The target is a carboxymuconolactone decarboxylase-like domain-containing protein from Bacteroidota.

Target sequence: MARLKALNPEEATGKTKELFDVVNSKMGMVPNMMRTMGNSPAALNAYLGFNAALNSASIGGRLGELIALTVAGENGCNYCNSAHSYIGDKIGLDAAAIEQARSGTSADPKINAALVFVKAILNSRGHVSDTAFEDIKAAGYNDTQIVEIVAKVSLSIYTNYLNIVAGTDIDFPKLTPIQKN

Starting nanobody (VHH), numbered sequentially along the chain: EVQLVESGGGVVQPGGSLRLSCAASGFTIKRYNMHWVRQAPGKGPEWVSSIQALFDATLYADSVKGRFTISRDNSKNTLYLQMNSLRPEDTALYYCARTNVFPGFGSSDLDEIDYSSQGTLVTVSS

Co-folded model of the target and the binder:
Amino acid sequence: MARLKALNPEEATGKTKELFDVVNSKMGMVPNMMRTMGNSPAALNAYLGFNAALNSASIGGRLGELIALTVAGENGCNYCNSAHSYIGDKIGLDAAAIEQARSGTSADPKINAALVFVKAILNSRGHVSDTAFEDIKAAGYNDTQIVEIVAKVSLSIYTNYLNIVAGTDIDFPKLTPIQKN
Amino acid sequence: EVQLVESGGGVVQPGGSLRLSCAASGFTIKRYNMHWVRQAPGKGPEWVSSIQALFDATLYADSVKGRFTISRDNSKNTLYLQMNSLRPEDTALYYCARTNVFPGFGSSDLDEIDYSSQGTLVTVSS
């Protein structure tokens, strides 16, 4: 199933152990993605630093998770979808918001404009049209926030590609689906 | 605005118990990592316990494992610390604190606190 070994945190040594201890102290466990990424302490260290820096981003954690869900949906990353659906639920996103974000939409017009822009980035590999760029500015996102959206897209692509290439086994709990209509 | 208001401190004999409460407003505690920190007279802050937003995992300093229990009631937006088998060395100002869900760069929980309560004094003496 998995193509890359998910290292055992109890057997880890050196820098890998230090990074796994940080993850455990912050999350209460070491997810399979980090156990897999930790085959390279440099890559895991870079991911943790990039992710941590974006915690203070002005776009906020809610939009950040919705972006991650849209990227996971576009790339078809099942691990990433499971992880970000669980995290989204824990930070207060309702099931409808999570499901809509997986398809790149939102009931909130300003959030929806950001997810449309995210899809434009993904589908064009960054070569967004003048219209797409004007639309995100017209929706009220400033230069700082546009940079942060691009950064969050890029971080999400990295984790998506890693988990897809590695075949990372899903270790986030499933959410109970809401079956309405 | 974010506020954390603690209560439940007091004077207790060794071997006794206290339960601290920390009522949060301006945010939902289930969405953050929540912590208890203590500061003994003349000493720096010491991390005591955490409850993590993801997985509801609880973490304890070695000095309090088996004696202290952290919990939260999400319906009351309140964090708790049940302190049993109290010792004189547990005497300190206890406060609750908040950190973000995602790991901070190169940091302990103390370095990533963005809001904390003012503290409630716990005195363990005979």

All structures and binding outcomes here are computed predictions, with no experimental measurement behind them.

With A53K, the binder may well bind the target less avidly than the starting design. The mutation replaces a small side chain with a long, positively charged one. Neither version settles into a reliable pose, so contacts cannot explain the difference. The starting design remains the parent, meaning the best design so far and the one on which the next is built.

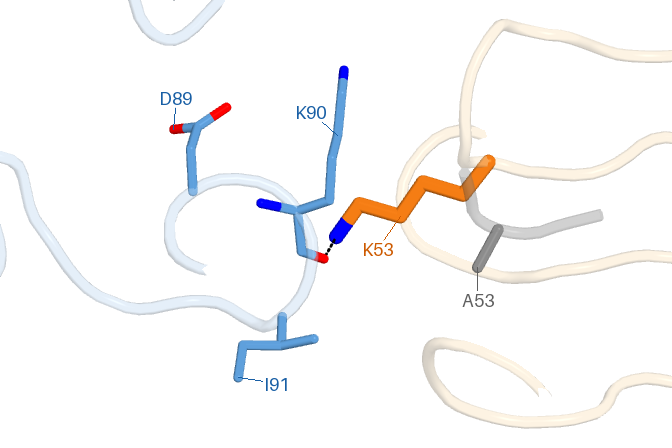
A53K near target D89, K90 and I91, with the old side chain in gray, the new one in orange and target residues in blue. The close-ups each come from a single predicted structure, whose polar contacts are dashed; the text goes by what most predictions agree on, which may be fewer bonds.

The next design models R31Y/N33D, and it appears to impair binding. The binder trades a positive charge for an aromatic ring at 31 and gains a negative charge at 33. Its placement on the target is still uncertain, and neither mutation can be blamed alone. Both are dropped.

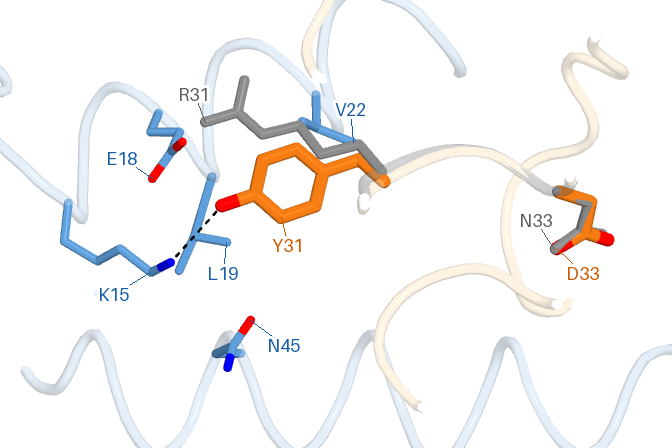
R31Y/N33D, with the old binder laid onto the new pose, beside target K15, E18, L19, V22 and N45.

Applied to the starting binder, F102L is predicted to benefit binding. The nanobody now takes a defined pose, with its L102 resting against N55, G61 and I91, all in target helices. Leucine keeps the position hydrophobic and may fit between these residues more easily than a broad, rigid ring. F102L is carried forward in the new parent.

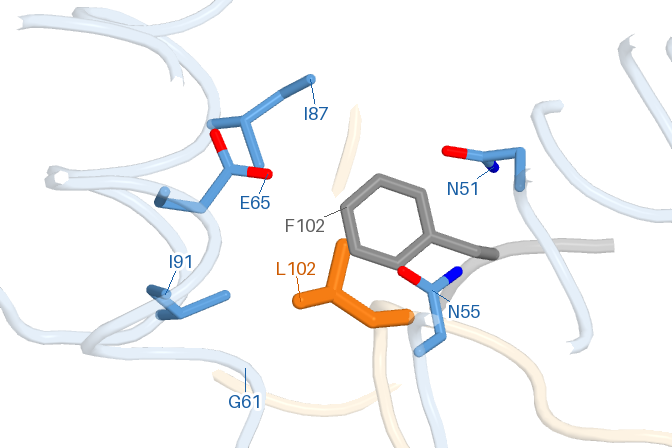
F102L among target N51, N55, G61, E65, I87 and I91.

For L102E, the prediction is a regression from the parent. Binder L102 lies against target N55, G61 and I91, whereas the glutamate version has no dependable pose. Burying a carboxylate beside an isoleucine is probably costly. Together with the phenylalanine result, this suggests that the site selects for both shape and nonpolar character. L102 stays.

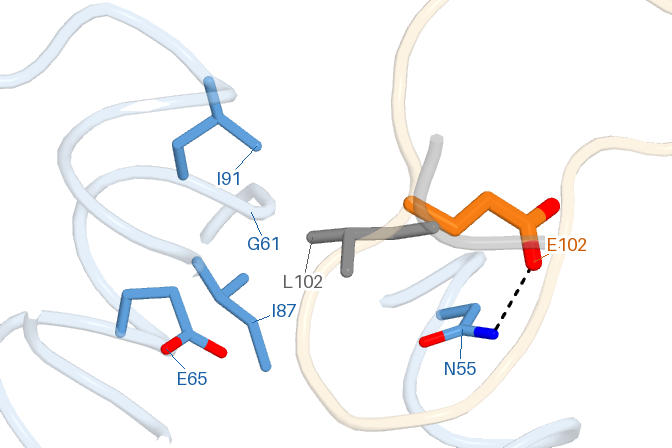
L102E with target N55, G61, E65, I87 and I91.

Once R31M/P103M is made, the binder is expected to grip the target more loosely than the parent does. In the parent, R31 hydrogen-bonds to the backbone of target D89 and touches target G92. Binder P103 leans on target K26, while its backbone bonds to target N55. Methionine offers neither arginine's hydrogen-bond donors nor proline's rigidity, and either loss could explain why the pose becomes uncertain. The pair is not kept.

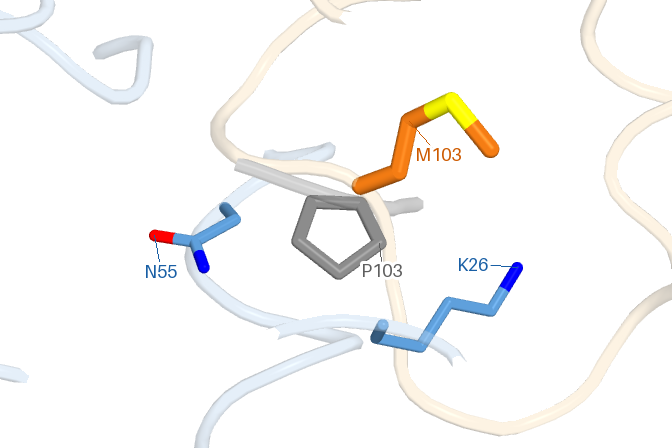
The P103M mutation beside target K26 and N55.

If we introduce F55L, the model shows much looser binding. Binder F55 nestles against target M29, Y86, F172 and P173, and its backbone hydrogen-bonds to Y86. With leucine there, the binder can no longer be placed reliably. A patch of aromatic, methionine and proline side chains suits a flat ring, so hydrophobicity alone seems insufficient here. The parent keeps F55.

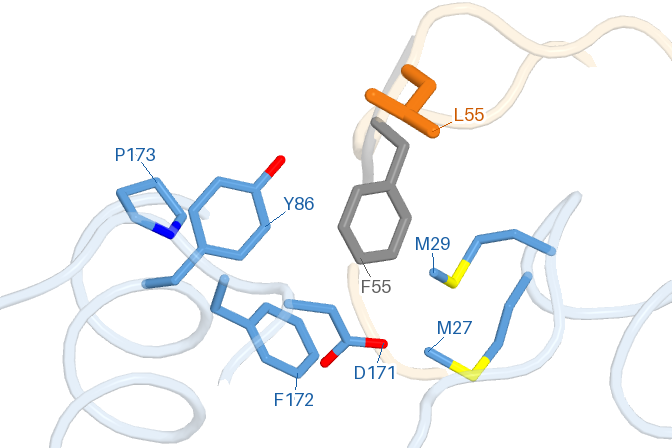
F55L among target M27, M29, Y86, D171, F172 and P173.

With E112Q, the binder is predicted to bind about as well as before. The salt bridge from binder E112 to target K26 dwindles to a glancing contact, and binder Q52 loses its hydrogen bond to the backbone of target S25. Meanwhile, binder P103 and F105 pick up contacts with target M27 and N51 respectively, and the backbone of binder G104 bonds to target K26. These gains may offset the losses. The parent is unchanged.

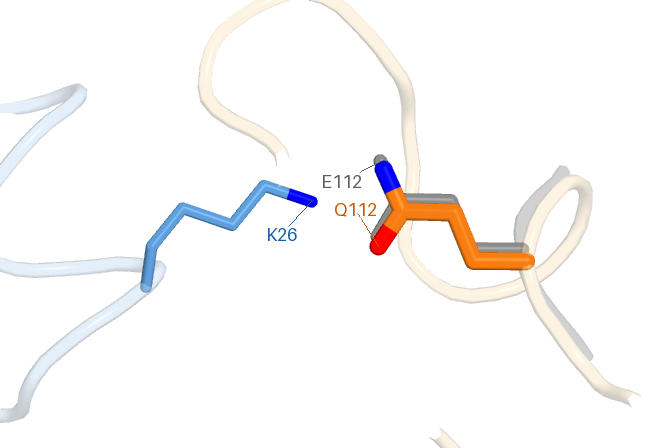
E112Q next to target K26.

Modeled next is L54Q/A57T, which appears to impair binding severely. In the parent, L54 lies against target Y86 and K90, and binder A57 sits against G28 in a target loop. The new design has no trustworthy pose. Glutamine brings a polar amide to a largely nonpolar contact, and branched threonine may crowd the close approach to the glycine, but their effects cannot be separated. Neither is retained.

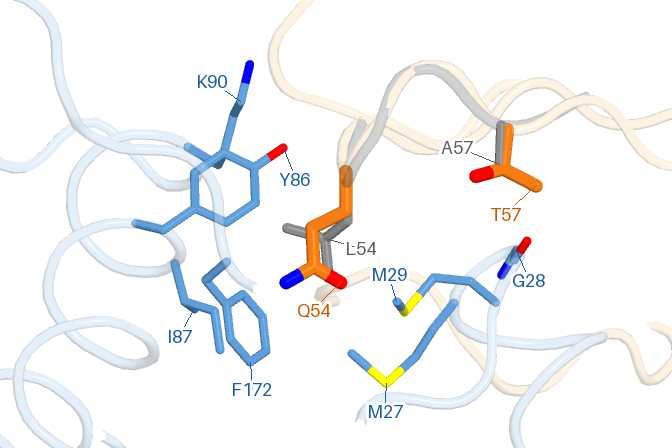
L54Q/A57T laid onto the earlier design's pose, with target M27, G28, M29, Y86, I87, K90 and F172.

Applied to the same parent, F55E/S108T is predicted to be highly detrimental. The ring that meets target M29, Y86, F172 and P173 gives way to a charged side chain, and the pose becomes unreliable. Binder S108 only grazes target K26. Since F55L alone is also very damaging, losing the ring is the likelier cause, although S108T is not tested separately. Both mutations are discarded.

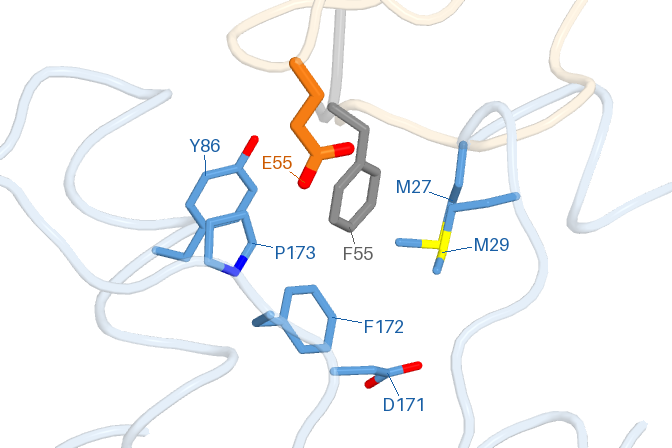
F55E laid onto the earlier design's pose, with target M27, M29, Y86, D171, F172 and P173.

For R31S/A53E, the computed result is a large step back from the parent. Serine is probably too short to reach the backbone of target D89 or to touch target G92, as binder R31 does. Binder A53 only brushes target Y86 and K90. A glutamate there might in principle pair with the lysine, but no firm pose emerges to support that, and it may simply lack room. Either mutation could be responsible, and the parent stands.

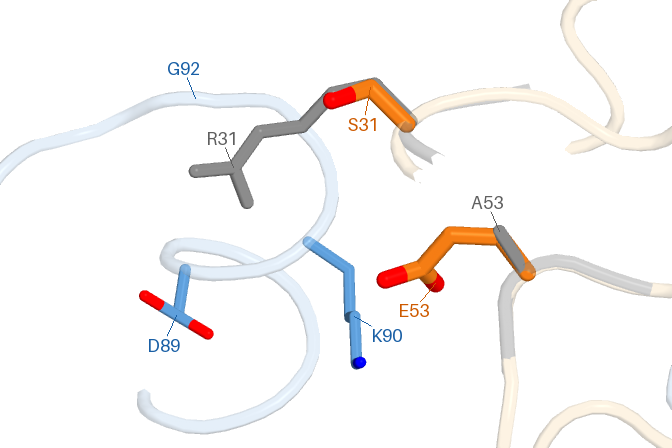
R31S/A53E laid onto the earlier design's pose, with target D89, K90 and G92.

Once K30D/S107R is made, the modeled binder grips the target more tightly than the parent does. Where binder S107 merely skims target K26, the longer, positive R107 forms a salt bridge with target E18. Binder position 30 makes no lasting target contact before or after, and binder R31 loses its hydrogen bond to the backbone of target D89. The salt bridge is a plausible contributor, but an indirect effect of the charge reversal at 30 cannot be excluded. Both mutations join F102L in the new parent.

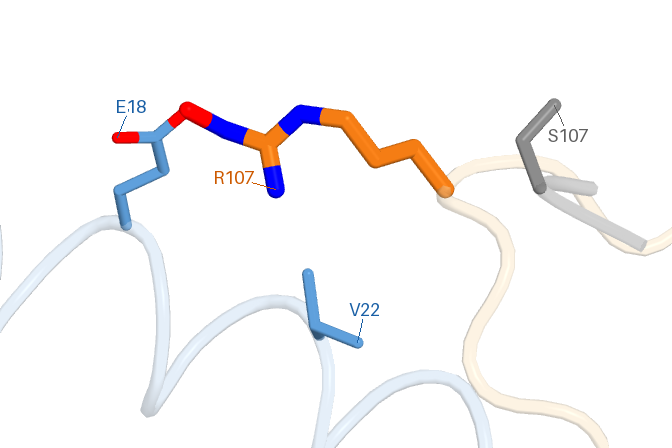
The S107R mutation with target E18 and V22.

If we introduce V101L, the prediction is looser binding. Binder V101 touches target I91, and leucine reaches target K90 as well. Binder F105 also gains contacts with target V23 and M27, and the backbone of binder R107 bonds to target K26. These added contacts do not explain the decline, though the larger side chain may push the binder loop into a less favorable shape. V101 stays.

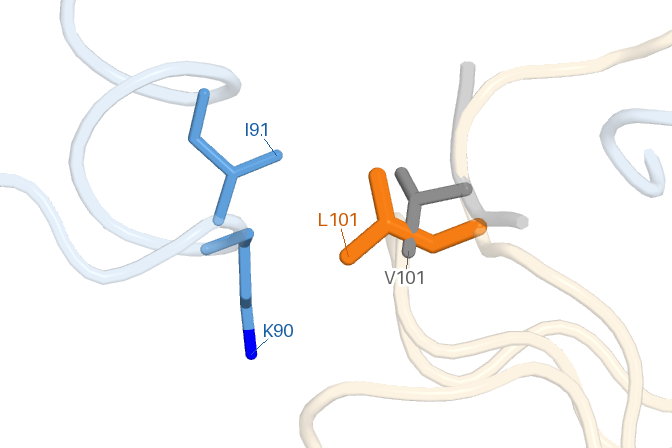
V101L beside target K90 and I91.

With L54V/P103N, the binder is expected to bind far less avidly. In this parent, L54 spans target Y86, I87 and K90, while binder P103 contacts target K26 and bonds through its backbone to target N55. The mutated binder finds no convincing pose. Valine has a shorter reach than leucine, and asparagine removes proline's restraint on the loop, so both could contribute. Neither is carried forward.

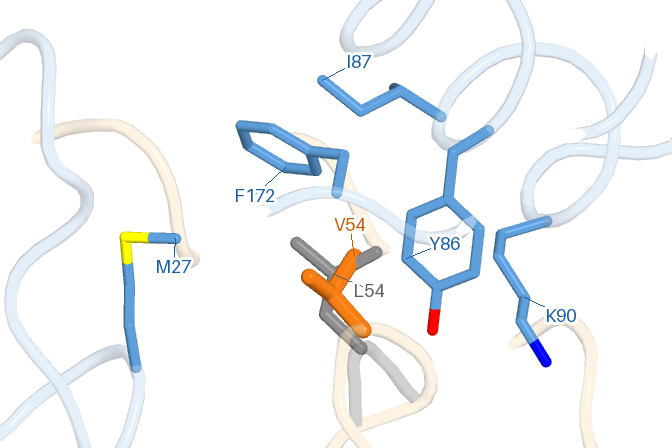
The L54V mutation among target M27, Y86, I87, K90 and F172.

This design models Q52K, which appears to enhance binding. Binder Q52 hydrogen-bonds to the backbone of target S25. Lysine keeps that bond, also bonds to the backbone of target K26, and lays its side chain along target K26 and M27. These residues end a helix, where exposed carbonyl oxygens are likely to welcome a positive charge. The gain comes even though binder F55 loses touch with target P173, and Q52K becomes part of the parent.

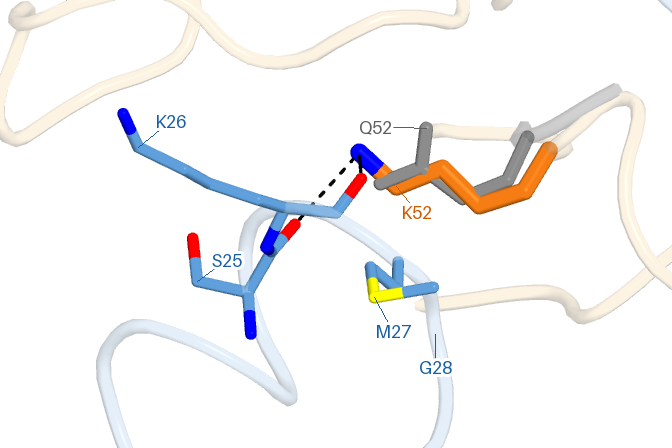
Q52K with target S25, K26, M27 and G28.

Applied to this binder, R31L/G104Y is predicted to be roughly neutral. Binder L31 touches target G92 just as the arginine does. Binder Y104 exchanges the glycine's backbone hydrogen bond to target K26 for packing against target A52 and S56. Its neighbor F105 leaves target A53 and gains target V22, V23 and K26. Binder K52 loses contact with target M27, and binder G106 loses its backbone bond to target K26. The rearrangement seems to give about as much as it takes, and the parent is retained.

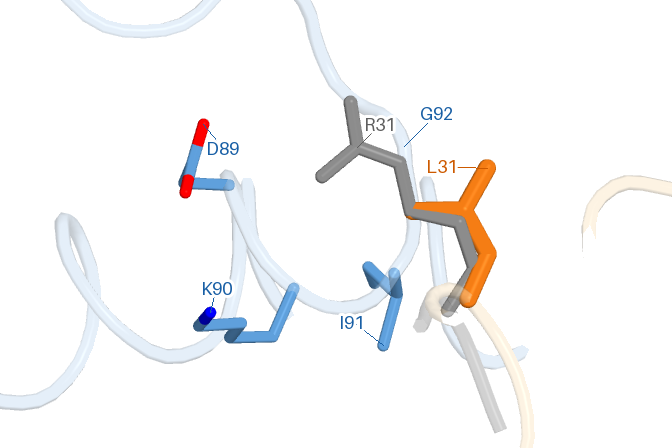
The R31L mutation near target D89, K90, I91 and G92.

For L54G, the prediction is a steep regression from the parent. Binder L54 covers target Y86, I87 and K90, whereas glycine makes only faint contact with target M27 and Y86. This single mutation isolates the importance of position 54. Removing the side chain probably leaves a gap against the target helix and may also loosen the binder loop. L54 stays.

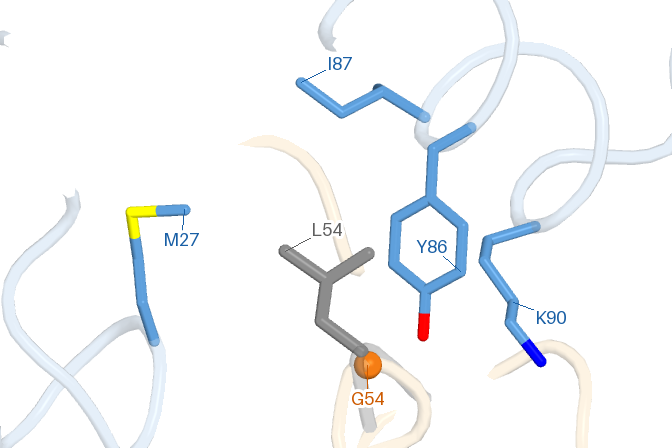
L54G with target M27, Y86, I87 and K90.

Once V101N/L102F is made, the binder is expected to grip the target far more loosely than the parent does. Binder N101 lacks the valine's steady contact with target I91. Binder F102 still meets target N55, G61 and I91, but misses target E65, which the leucine reaches in this parent. Further along the loop, binder F105 loses target A53, and binder G106 loses its backbone bond to target K26. The result agrees with the earlier preference for leucine at 102, though the polar residue at 101 may share the blame. The pair is dropped.

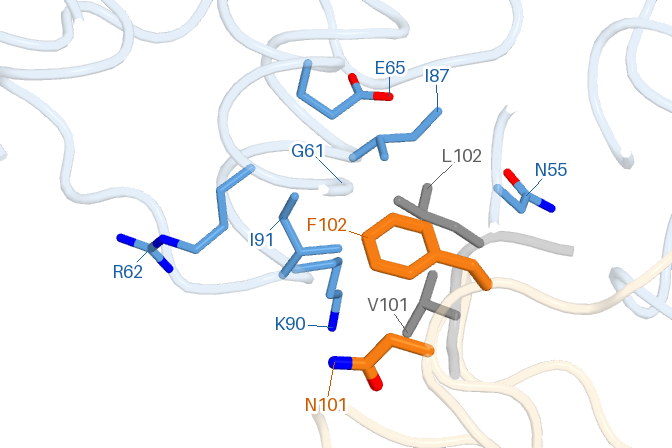
V101N/L102F among target N55, G61, R62, E65, I87, K90 and I91.

The best design overall is K30D/Q52K/F102L/S107R. It is predicted to bind far better than the starting nanobody, and its interface is modeled with confidence.

Final sequence: EVQLVESGGGVVQPGGSLRLSCAASGFTIDRYNMHWVRQAPGKGPEWVSSIKALFDATLYADSVKGRFTISRDNSKNTLYLQMNSLRPEDTALYYCARTNVLPGFGRSDLDEIDYSSQGTLVTVSS

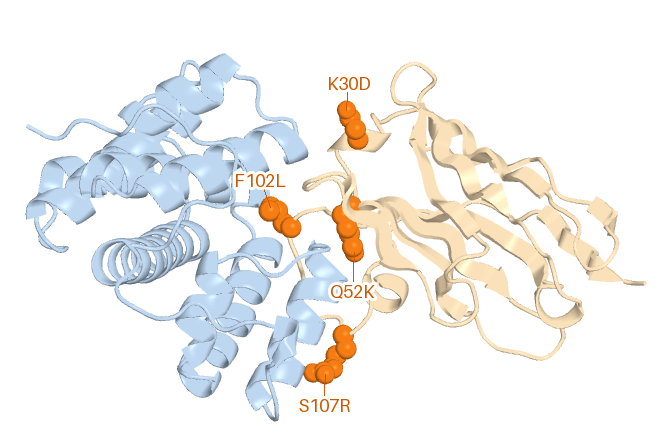
The whole final complex, with the target in pale blue, the binder in pale orange and the side chains that differ from the start as orange spheres.

Against this target, the predictions favor closely fitted hydrophobic side chains on two binder loops. In the first, an aromatic F55 meets target M29, Y86 and F172, and L54 covers target Y86, I87 and K90. In the second, L102 fits among target N55, G61, E65 and I91 and is preferred to both phenylalanine and glutamate. Beside it, a compact V101 on target I91 does better than leucine. Binder F105 adds packing against target G49, A52 and A53, and binder A57 and L59 lie over target G28, though none of these is varied alone.

The polar side of the interface centers on target K26. The predictions favor lysine at binder position 52, where it bonds to the backbone of target S25 and K26. Binder P103, the backbones of binder G104 and G106, and binder E112 also engage K26, although the E112 salt bridge appears dispensable. K30D/S107R is favored as a pair, but the bridge from binder R107 to target E18 is not among the final design's contacts, so it should not be treated as an anchor.

The predictions argue most strongly against removing the binder's side chain at 54 or its ring at 55. They also disfavor a charge or a ring at 102 and lysine at 53, and the designs that replace P103 fare worse, though always alongside another mutation. Extra contacts are no guarantee of better predicted binding, and the fit of each side chain appears to matter more than its bulk.